Substitutions in an antibody Fv against SoxXA-binding protein

The target is SoxXA-binding protein, with the sequence: MNRTRGTRLTLLLPCAVLALTMGQAQATTCDATASIDTATKAVSTAKKAGGEWRLIDKSTGSASQPISKLLKVAKKKLKAGESDEACRIAIKVAWAADMGLAQAKSQANAQPTY

The starting Fv, numbered sequentially along each chain, is: VH: QVQLQESGPGLVKPSETLSLTCTVSGFSVRDFFWHWVRQAPGKGLEWLGVINGTGNANYNTPFTSRLTISVDTSKNQFSLKLSSVTAADTAVYYCARSDGKPFDHWGQGTLVTVSS VL: EIVLTQSPDFQSVTPKEKVTITCRASQSVGTNLHWYQQKPDQSPKLLIKHASTLESGIPSRFSGSGSGTDFTLTINSLEAEDAATYYCQQTGKGVFTFGQGTKLEIK

The predicted pose of the binder on its target:
Amino acid sequence: MNRTRGTRLTLLLPCAVLALTMGQAQATTCDATASIDTATKAVSTAKKAGGEWRLIDKSTGSASQPISKLLKVAKKKLKAGESDEACRIAIKVAWAADMGLAQAKSQANAQPTY
Amino acid sequence: QVQLQESGPGLVKPSETLSLTCTVSGFSVRDFFWHWVRQAPGKGLEWLGVINGTGNANYNTPFTSRLTISVDTSKNQFSLKLSSVTAADTAVYYCARSDGKPFDHWGQGTLVTVSS
Amino acid sequence: EIVLTQSPDFQSVTPKEKVTITCRASQSVGTNLHWYQQKPDQSPKLLIKHASTLESGIPSRFSGSGSGTDFTLTINSLEAEDAATYYCQQTGKGVFTFGQGTKLEIK
């Protein structure tokens, strides 16, 4: 009966290293603060150009919302410690803002007033 | 299980309208972004445009005057219409999905030949 | 429009060798650069998303790196099944673009 002290020592060291590695890997997948800053600038630019899209996103159920509202949801998620969800929403919002801006610029350039 | 499947005529006459439909299963078209991409024989990939589930669309610059993308949430489909086609529009046409990210699901593609 | 220029256009390679493909963007796209593999007569398949994240189900011999304007796809030990055309794609600015493609053949 029968396990020795050496077995206990060996098990303790690997657990500490594992926890450190997992924390670092999560930190490098997405920076929620940076993603929200990017989305904030993109949404502002799209709104000024008249290119603010509406999206349906699971974070707000089945109703369509303007991307400015989804940006507020991302900020709220970050404050609540839900960094992965904040990042997901912020990246989606920033990309939709860029699409809406491009759409607004294309319509202004492609449709002369005769 | 997510599947995208292109359908439509494989042969279109010059000057007519190319019309394709992508049928989506496994997800609602309301929840994602939907793309058309084409590839002329022996050539690279060309992004045509995108539509979201609320009907907003954006088109690649060369196609803004000829291309319309639409979504039908009741049929869970999105569609492409390309007007005034020429032989240069002969290509394999793919539908694809994104969630504001890379295209993670693709249809198998359908060849459309523009010929008299 | 953001132009993506891949290098090389074509490369004939020996199995087990390391292969490197580059993609240069005409403007910064941050990490909004993705890599696709297209085998003959097949649809493109997503390999690497957001410059460096391996897509689920893709072999670990594939890796991506870079940000801004300069990106690299690496295959660390080429397998025969990796003979395909590889495309980079940017999704960082309004109109999406693909690189012209890099065709890999097995010697």

All structures and binding effects described here are computed, not measured.

The variant with phenylalanine in place of heavy Asn52 and isoleucine in place of heavy Asn58 is predicted to engage the target much less strongly than the starting design, which remains the reference. In CDR-H2, these asparagines hydrogen-bond to the backbones of target Arg54 and Gln103, respectively. Neither new side chain can do so, but the variant cannot be placed reliably, so the cause is uncertain.

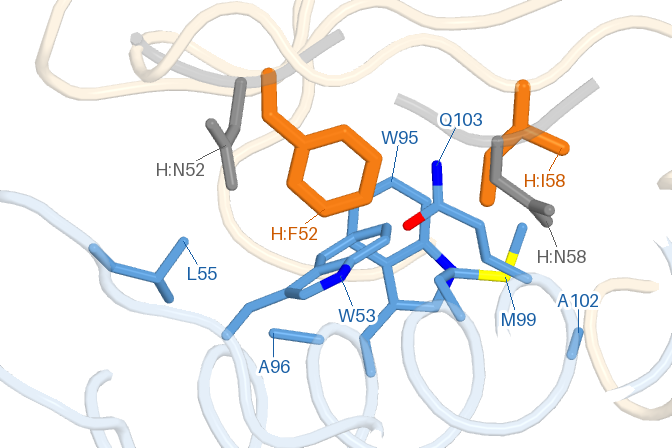
Heavy Phe52 and Ile58 (orange) replace asparagines (gray) near target Trp53, Leu55, Ala102 and Gln103 (blue). In every panel, a dashed line is a polar contact in that particular model; the text goes by what most predictions agree on, which may be fewer bonds.

The binder bearing phenylalanine in place of heavy Asn58 and alanine in place of light Gly94 is predicted to bind more tightly than the reference. Heavy Phe58 gives up a hydrogen bond but still meets target Trp53, Ala102 and Gln103 and adds Met99, a largely nonpolar patch suited to a ring. Light residue 94, in CDR-L3, only grazes the target either way, so the phenylalanine may matter more, though neither swap is isolated. This variant becomes the reference.

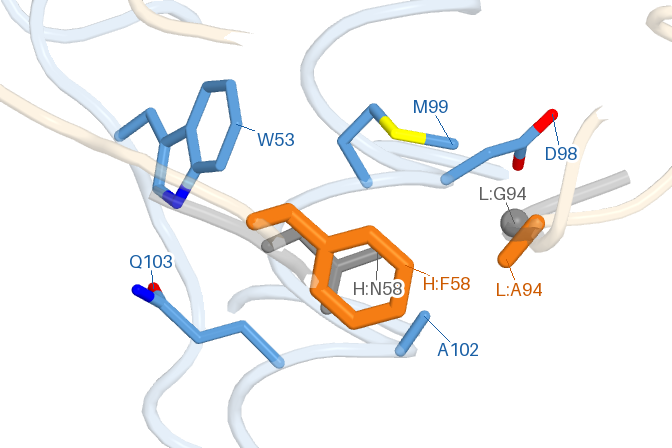
Heavy Phe58 and light Ala94 replace asparagine and glycine near target Trp53, Met99, Ala102 and Gln103.

With valine in place of heavy Phe33 and isoleucine in place of heavy Ala57, the binder is expected to fall far short of the reference. The CDR-H1 phenylalanine lies against target Leu55, Lys92 and Trp95, whereas valine reaches only Trp95. Heavy Ile57 adds contacts with target Ala110, Gln111 and Pro112, apparently without compensating.

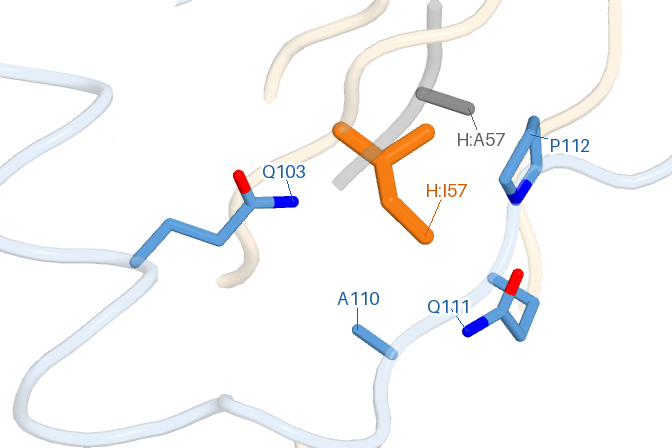
Isoleucine replaces heavy Ala57 near target Gln103, Ala110, Gln111 and Pro112.

There is reason to expect that serine in place of heavy Thr54, with glutamate in place of heavy Lys101, leaves binding about the same. Serine loses touch with target Leu55 and Ile56 but preserves the hydrogen bond to the Arg54 backbone, which may be the more useful interaction. In CDR-H3, glutamate makes less contact with target Trp95 than lysine does. Neither swap is kept.

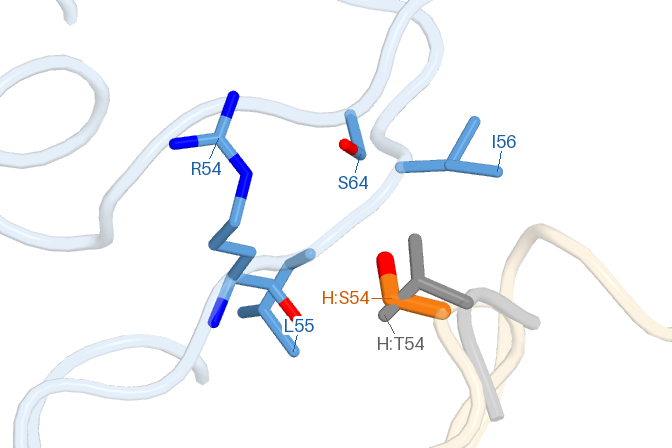
Serine replaces heavy Thr54 near target Arg54, Leu55 and Ile56.

Relative to the reference, leucine in place of heavy Arg30 and glycine in place of light Ala94 make the modelled interaction weaker. Leucine rests on target Ile56 as arginine does, and the light-chain position stays marginal. Heavy Asn52 loses its hydrogen bond to target Arg54, but contacts at the swapped sites do not explain the decline.

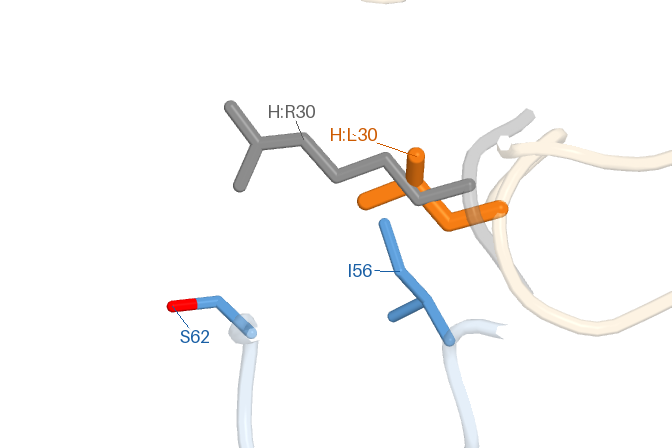
Leucine replaces heavy Arg30 near target Ile56 and Ser62.

Putting valine in place of heavy Arg30 and tryptophan in place of heavy Phe58 is predicted to make binding much weaker. Valine still meets target Ile56. Tryptophan hydrogen-bonds to the backbone of target Ala102 and reaches Gln107 but leaves Trp53 and Met99, suggesting that the larger ring fits the nonpolar patch poorly.

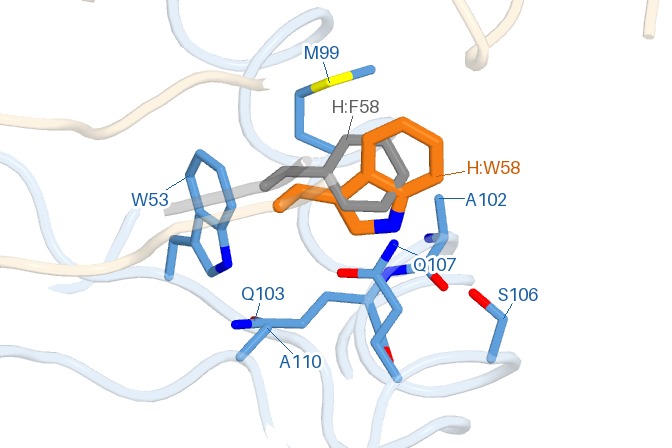
Tryptophan replaces heavy Phe58 near target Trp53, Met99, Ala102 and Gln107.

The variant with serine in place of heavy Phe33 and phenylalanine in place of heavy Val50 is computed to engage the target far less strongly than the reference. Serine makes no lasting contact. The new CDR-H2 ring extends from target Trp95 to Trp53 and Met99, but the binder shifts and loses hydrogen bonds to target Lys92 and Arg54. A nearby ring apparently cannot stand in for the original.

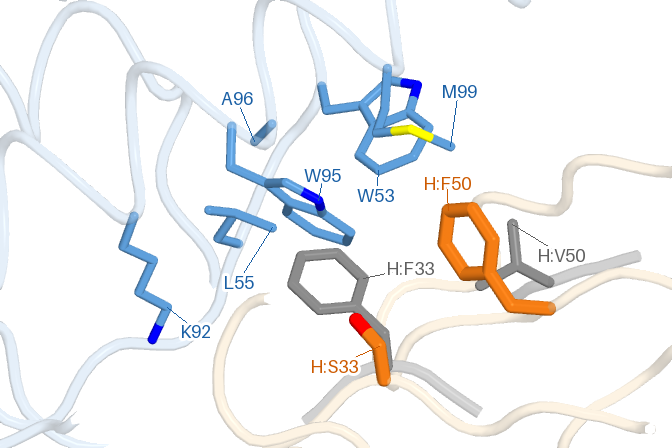
Heavy Ser33 and Phe50 replace phenylalanine and valine near target Trp53, Lys92, Trp95 and Met99.

The binder bearing valine in place of both heavy Asn56 and light Ala94 is predicted to bind much less tightly than the reference. Heavy Val56 stays against target Trp53, and light Val94 makes fuller contact with target Met99 and Ala102. The heavy Asn52 hydrogen bond disappears, but little in the contacts accounts for so large a drop.

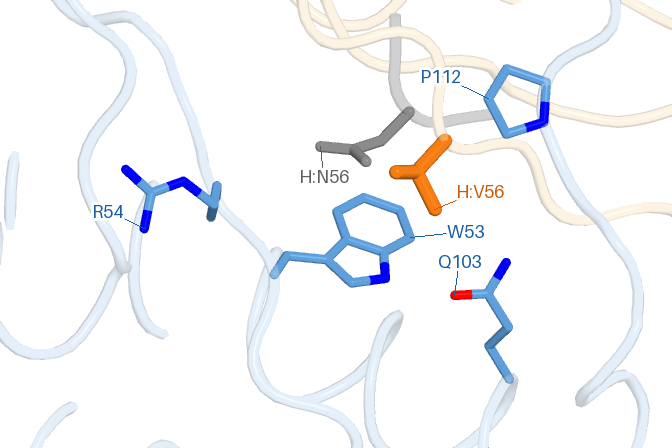
Valine replaces heavy Asn56 near target Trp53 and Arg54.

With aspartate in place of heavy Gly53 and tyrosine in place of heavy Phe58, the binder is expected to underperform the reference. Aspartate gains a hydrogen bond to the backbone of target Ile56, and tyrosine gains one to target Ser106. However, the ring leaves target Trp53 and Met99, and heavy Asp31 approaches the like-charged target Asp57. These costs may outweigh the new bonds.

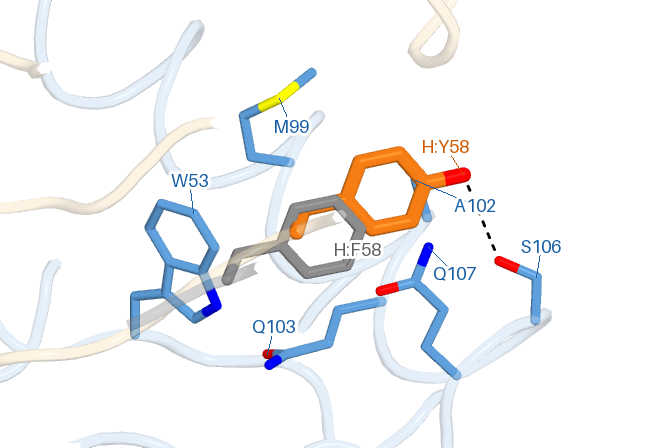
Tyrosine replaces heavy Phe58 near target Trp53, Met99, Ser106 and Gln107.

There is reason to expect that tyrosine in place of heavy Asn56, with asparagine in place of light Ala94, makes binding neither stronger nor weaker. Tyrosine extends from target Trp53 to Arg54 and Pro112, while asparagine settles against target Met99 and Ala102. The extra contact brings no evident benefit, and the reference stands.

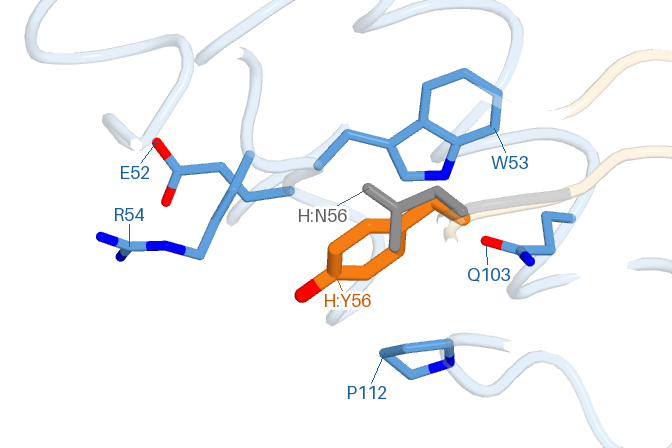
Tyrosine replaces heavy Asn56 near target Trp53, Arg54 and Pro112.

Relative to the reference, isoleucine in place of heavy Phe58 and serine in place of light Thr53 weaken the predicted interaction. Isoleucine retains target Trp53, Met99 and Gln103 but misses Ala102, perhaps because a branched chain covers the patch less well than a flat ring. The CDR-L2 serine also loses a faint contact with target Thr29.

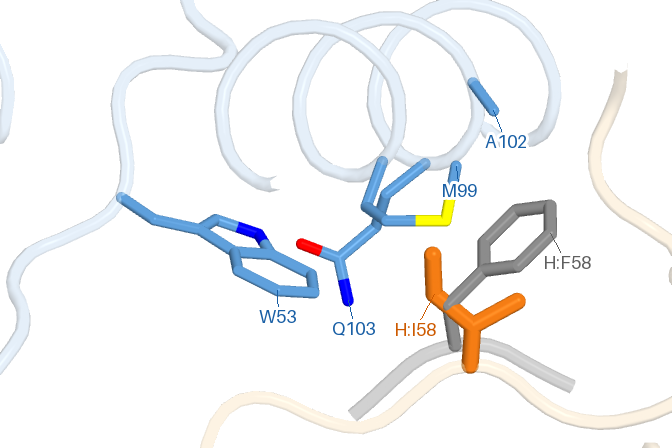
Isoleucine replaces heavy Phe58 near target Trp53, Met99, Ala102 and Gln103.

Introducing methionine in place of heavy Phe33 and glutamine in place of light Ala94 is expected to make binding much weaker. Methionine keeps target Leu55 and Trp95 but loses Lys92, while glutamine lies against target Met99 and Ala102. Hydrophobicity alone seems insufficient at heavy position 33, although the glutamine may share responsibility.

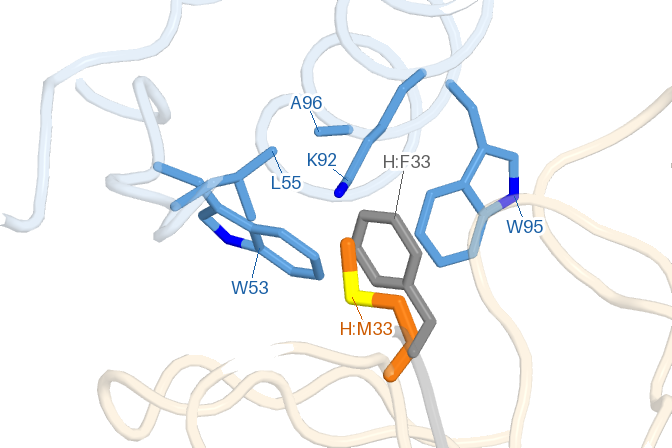
Methionine replaces heavy Phe33 near target Leu55, Lys92 and Trp95.

The variant with histidine in place of heavy Asn52 and arginine in place of heavy Lys101 is predicted to engage the target about as strongly as the reference. In a shifted pose, histidine keeps target Leu55 and trades the Arg54 hydrogen bond for contact with Ile56, possibly an even exchange. Arginine, like lysine, rests on target Trp95. Neither swap is kept.

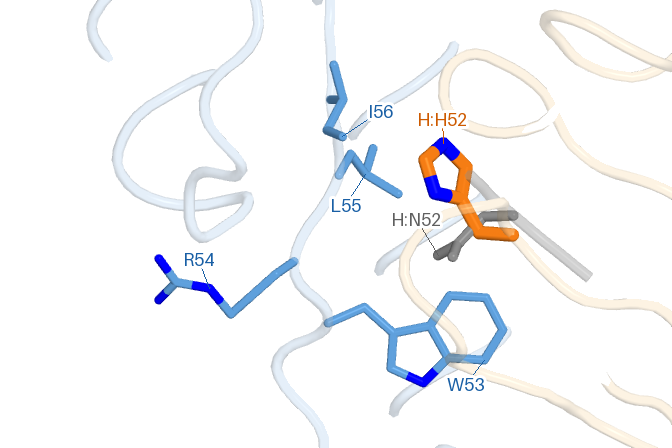
Histidine replaces heavy Asn52 near target Arg54, Leu55 and Ile56.

The binder bearing arginine in place of heavy Phe33 and asparagine in place of heavy Val50 is computed to bind far less tightly than the reference. Both original side chains contact target Trp95. Burying charged or polar groups there is probably costly, but no dependable structure emerges to support this.

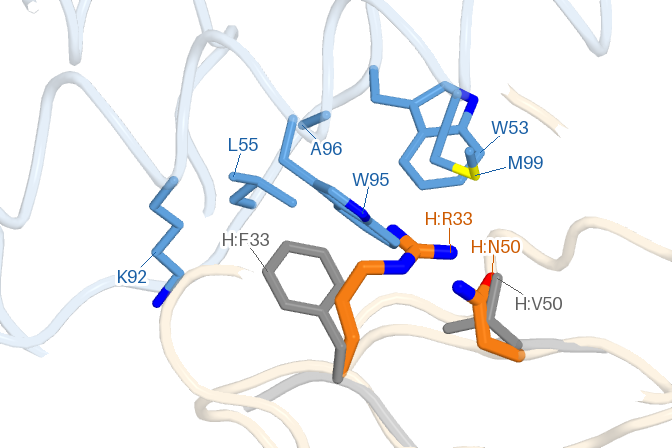
Heavy Arg33 and Asn50, overlaid on the reference pose, replace phenylalanine and valine near target Leu55, Lys92 and Trp95.

With proline in place of heavy Phe33, the binder is expected to trail the reference by a wide margin. Proline retains target Trp95 but loses Leu55 and Lys92. This lone swap ties the decline to heavy position 33 and agrees with every paired variant that removes the ring.

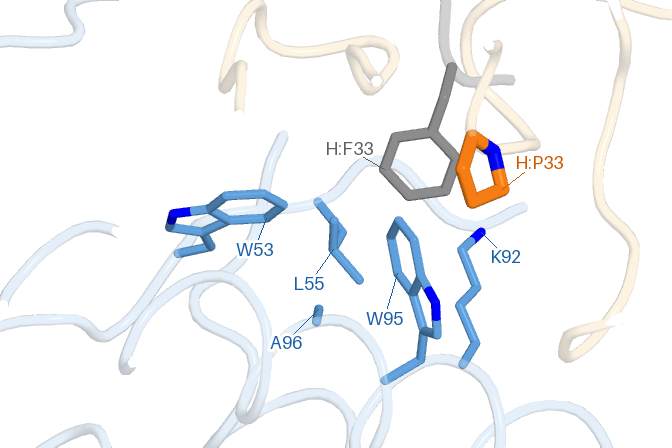
Proline replaces heavy Phe33 near target Leu55, Lys92 and Trp95.

There is reason to expect that threonine in place of heavy Ala57, with glutamate in place of heavy Lys101, makes binding stronger. Heavy residue 57 keeps its backbone hydrogen bond to target Gln103, while heavy residue 101 leaves target Trp95 and brushes Ile91. Nearby, heavy Asp99 gains a salt bridge to target Arg88 and contact with Lys92, which may outweigh its approach to target Asp57 and the loss of the heavy Asn52 hydrogen bond. The same glutamate brings no predicted gain alongside heavy Ser54, and neither swap can be credited alone. This variant becomes the reference.

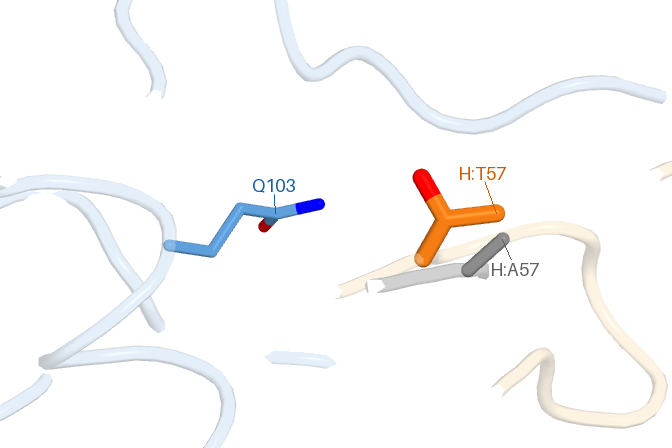
Threonine replaces heavy Ala57 near target Gln103.

Relative to this reference, proline in place of light Phe96 makes the modelled interaction stronger. The CDR-L3 phenylalanine contacts target Trp95 and Met99, whereas proline only skims Trp95. Heavy Phe33, Val50 and Glu101, however, gain contact with target Ala96, Trp95 and Ile91, respectively, suggesting that the smaller residue lets the heavy chain seat more closely. The swap is carried into the reference.

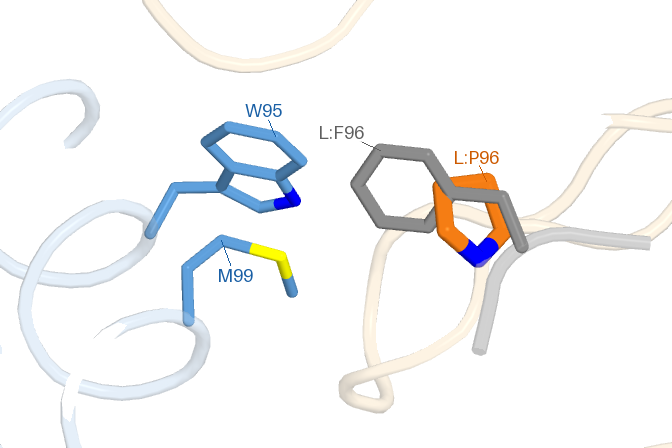
Proline replaces light Phe96 near target Trp95 and Met99.

Putting arginine in place of heavy Asn52 and phenylalanine in place of heavy Asn56 is predicted to make binding much weaker. Both asparagines lie against target Trp53, and the first also meets target Leu55. The larger side chains may crowd this loop, though the variant's placement is too uncertain to tell.

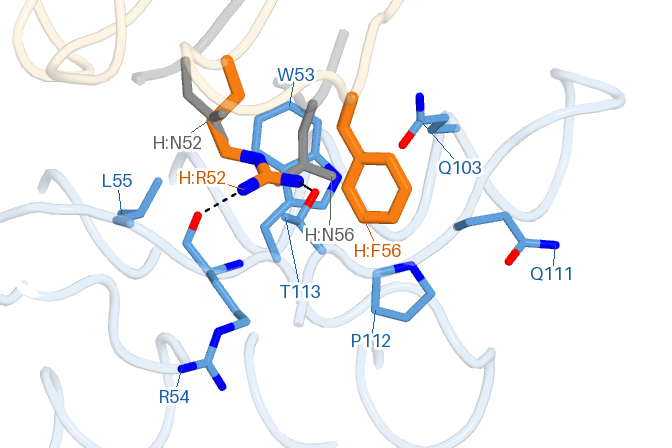
Heavy Arg52 and Phe56 replace asparagines near target Trp53, Arg54 and Leu55.

The best design overall carries heavy Thr57, Phe58 and Glu101 with light Ala94 and Pro96, and is predicted to bind far more strongly than the start. Its sequence is: VH: QVQLQESGPGLVKPSETLSLTCTVSGFSVRDFFWHWVRQAPGKGLEWLGVINGTGNTFYNTPFTSRLTISVDTSKNQFSLKLSSVTAADTAVYYCARSDGEPFDHWGQGTLVTVSS VL: EIVLTQSPDFQSVTPKEKVTITCRASQSVGTNLHWYQQKPDQSPKLLIKHASTLESGIPSRFSGSGSGTDFTLTINSLEAEDAATYYCQQTGKAVPTFGQGTKLEIK

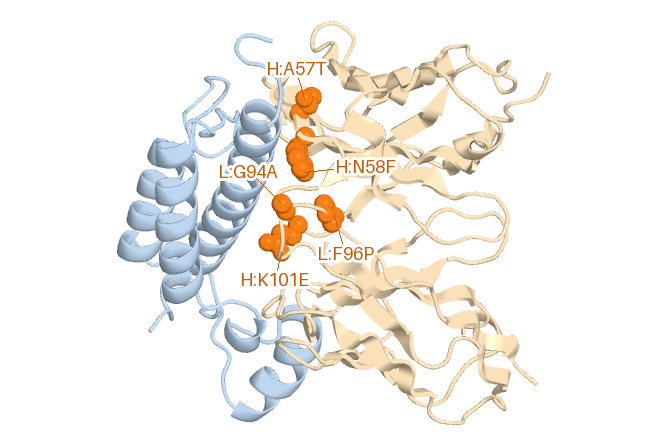
The final complex shows the target in pale blue and the binder in pale orange, with side chains that differ from the start as orange spheres.

The predictions favor an interface carried by the heavy chain. Heavy Phe33 lies between the target loop bearing Trp53 and Leu55 and the helix bearing Lys92 and Trp95, while heavy Phe58 covers target Met99, Ala102 and Gln103. Both positions favor phenylalanine over every alternative tried. Heavy His35 and Val50 add packing against target Trp95, a small hydroxyl side chain at heavy position 54 bonds to the target Arg54 backbone, and the acidic heavy Asp99 pairs with target Arg88 and Lys92. Heavy Thr57 and Glu101 are favored as a pair, and a compact proline is preferred to phenylalanine at light position 96.

The predictions argue most clearly against removing heavy Phe33, and also against enlarging or removing the ring at heavy position 58. On the weaker evidence of paired swaps, they disfavor phenylalanine or arginine at heavy position 52 and aliphatic replacements for heavy Arg30. Extra contacts or hydrogen bonds do not reliably improve predicted binding, especially when they come at the expense of packing by the two phenylalanines.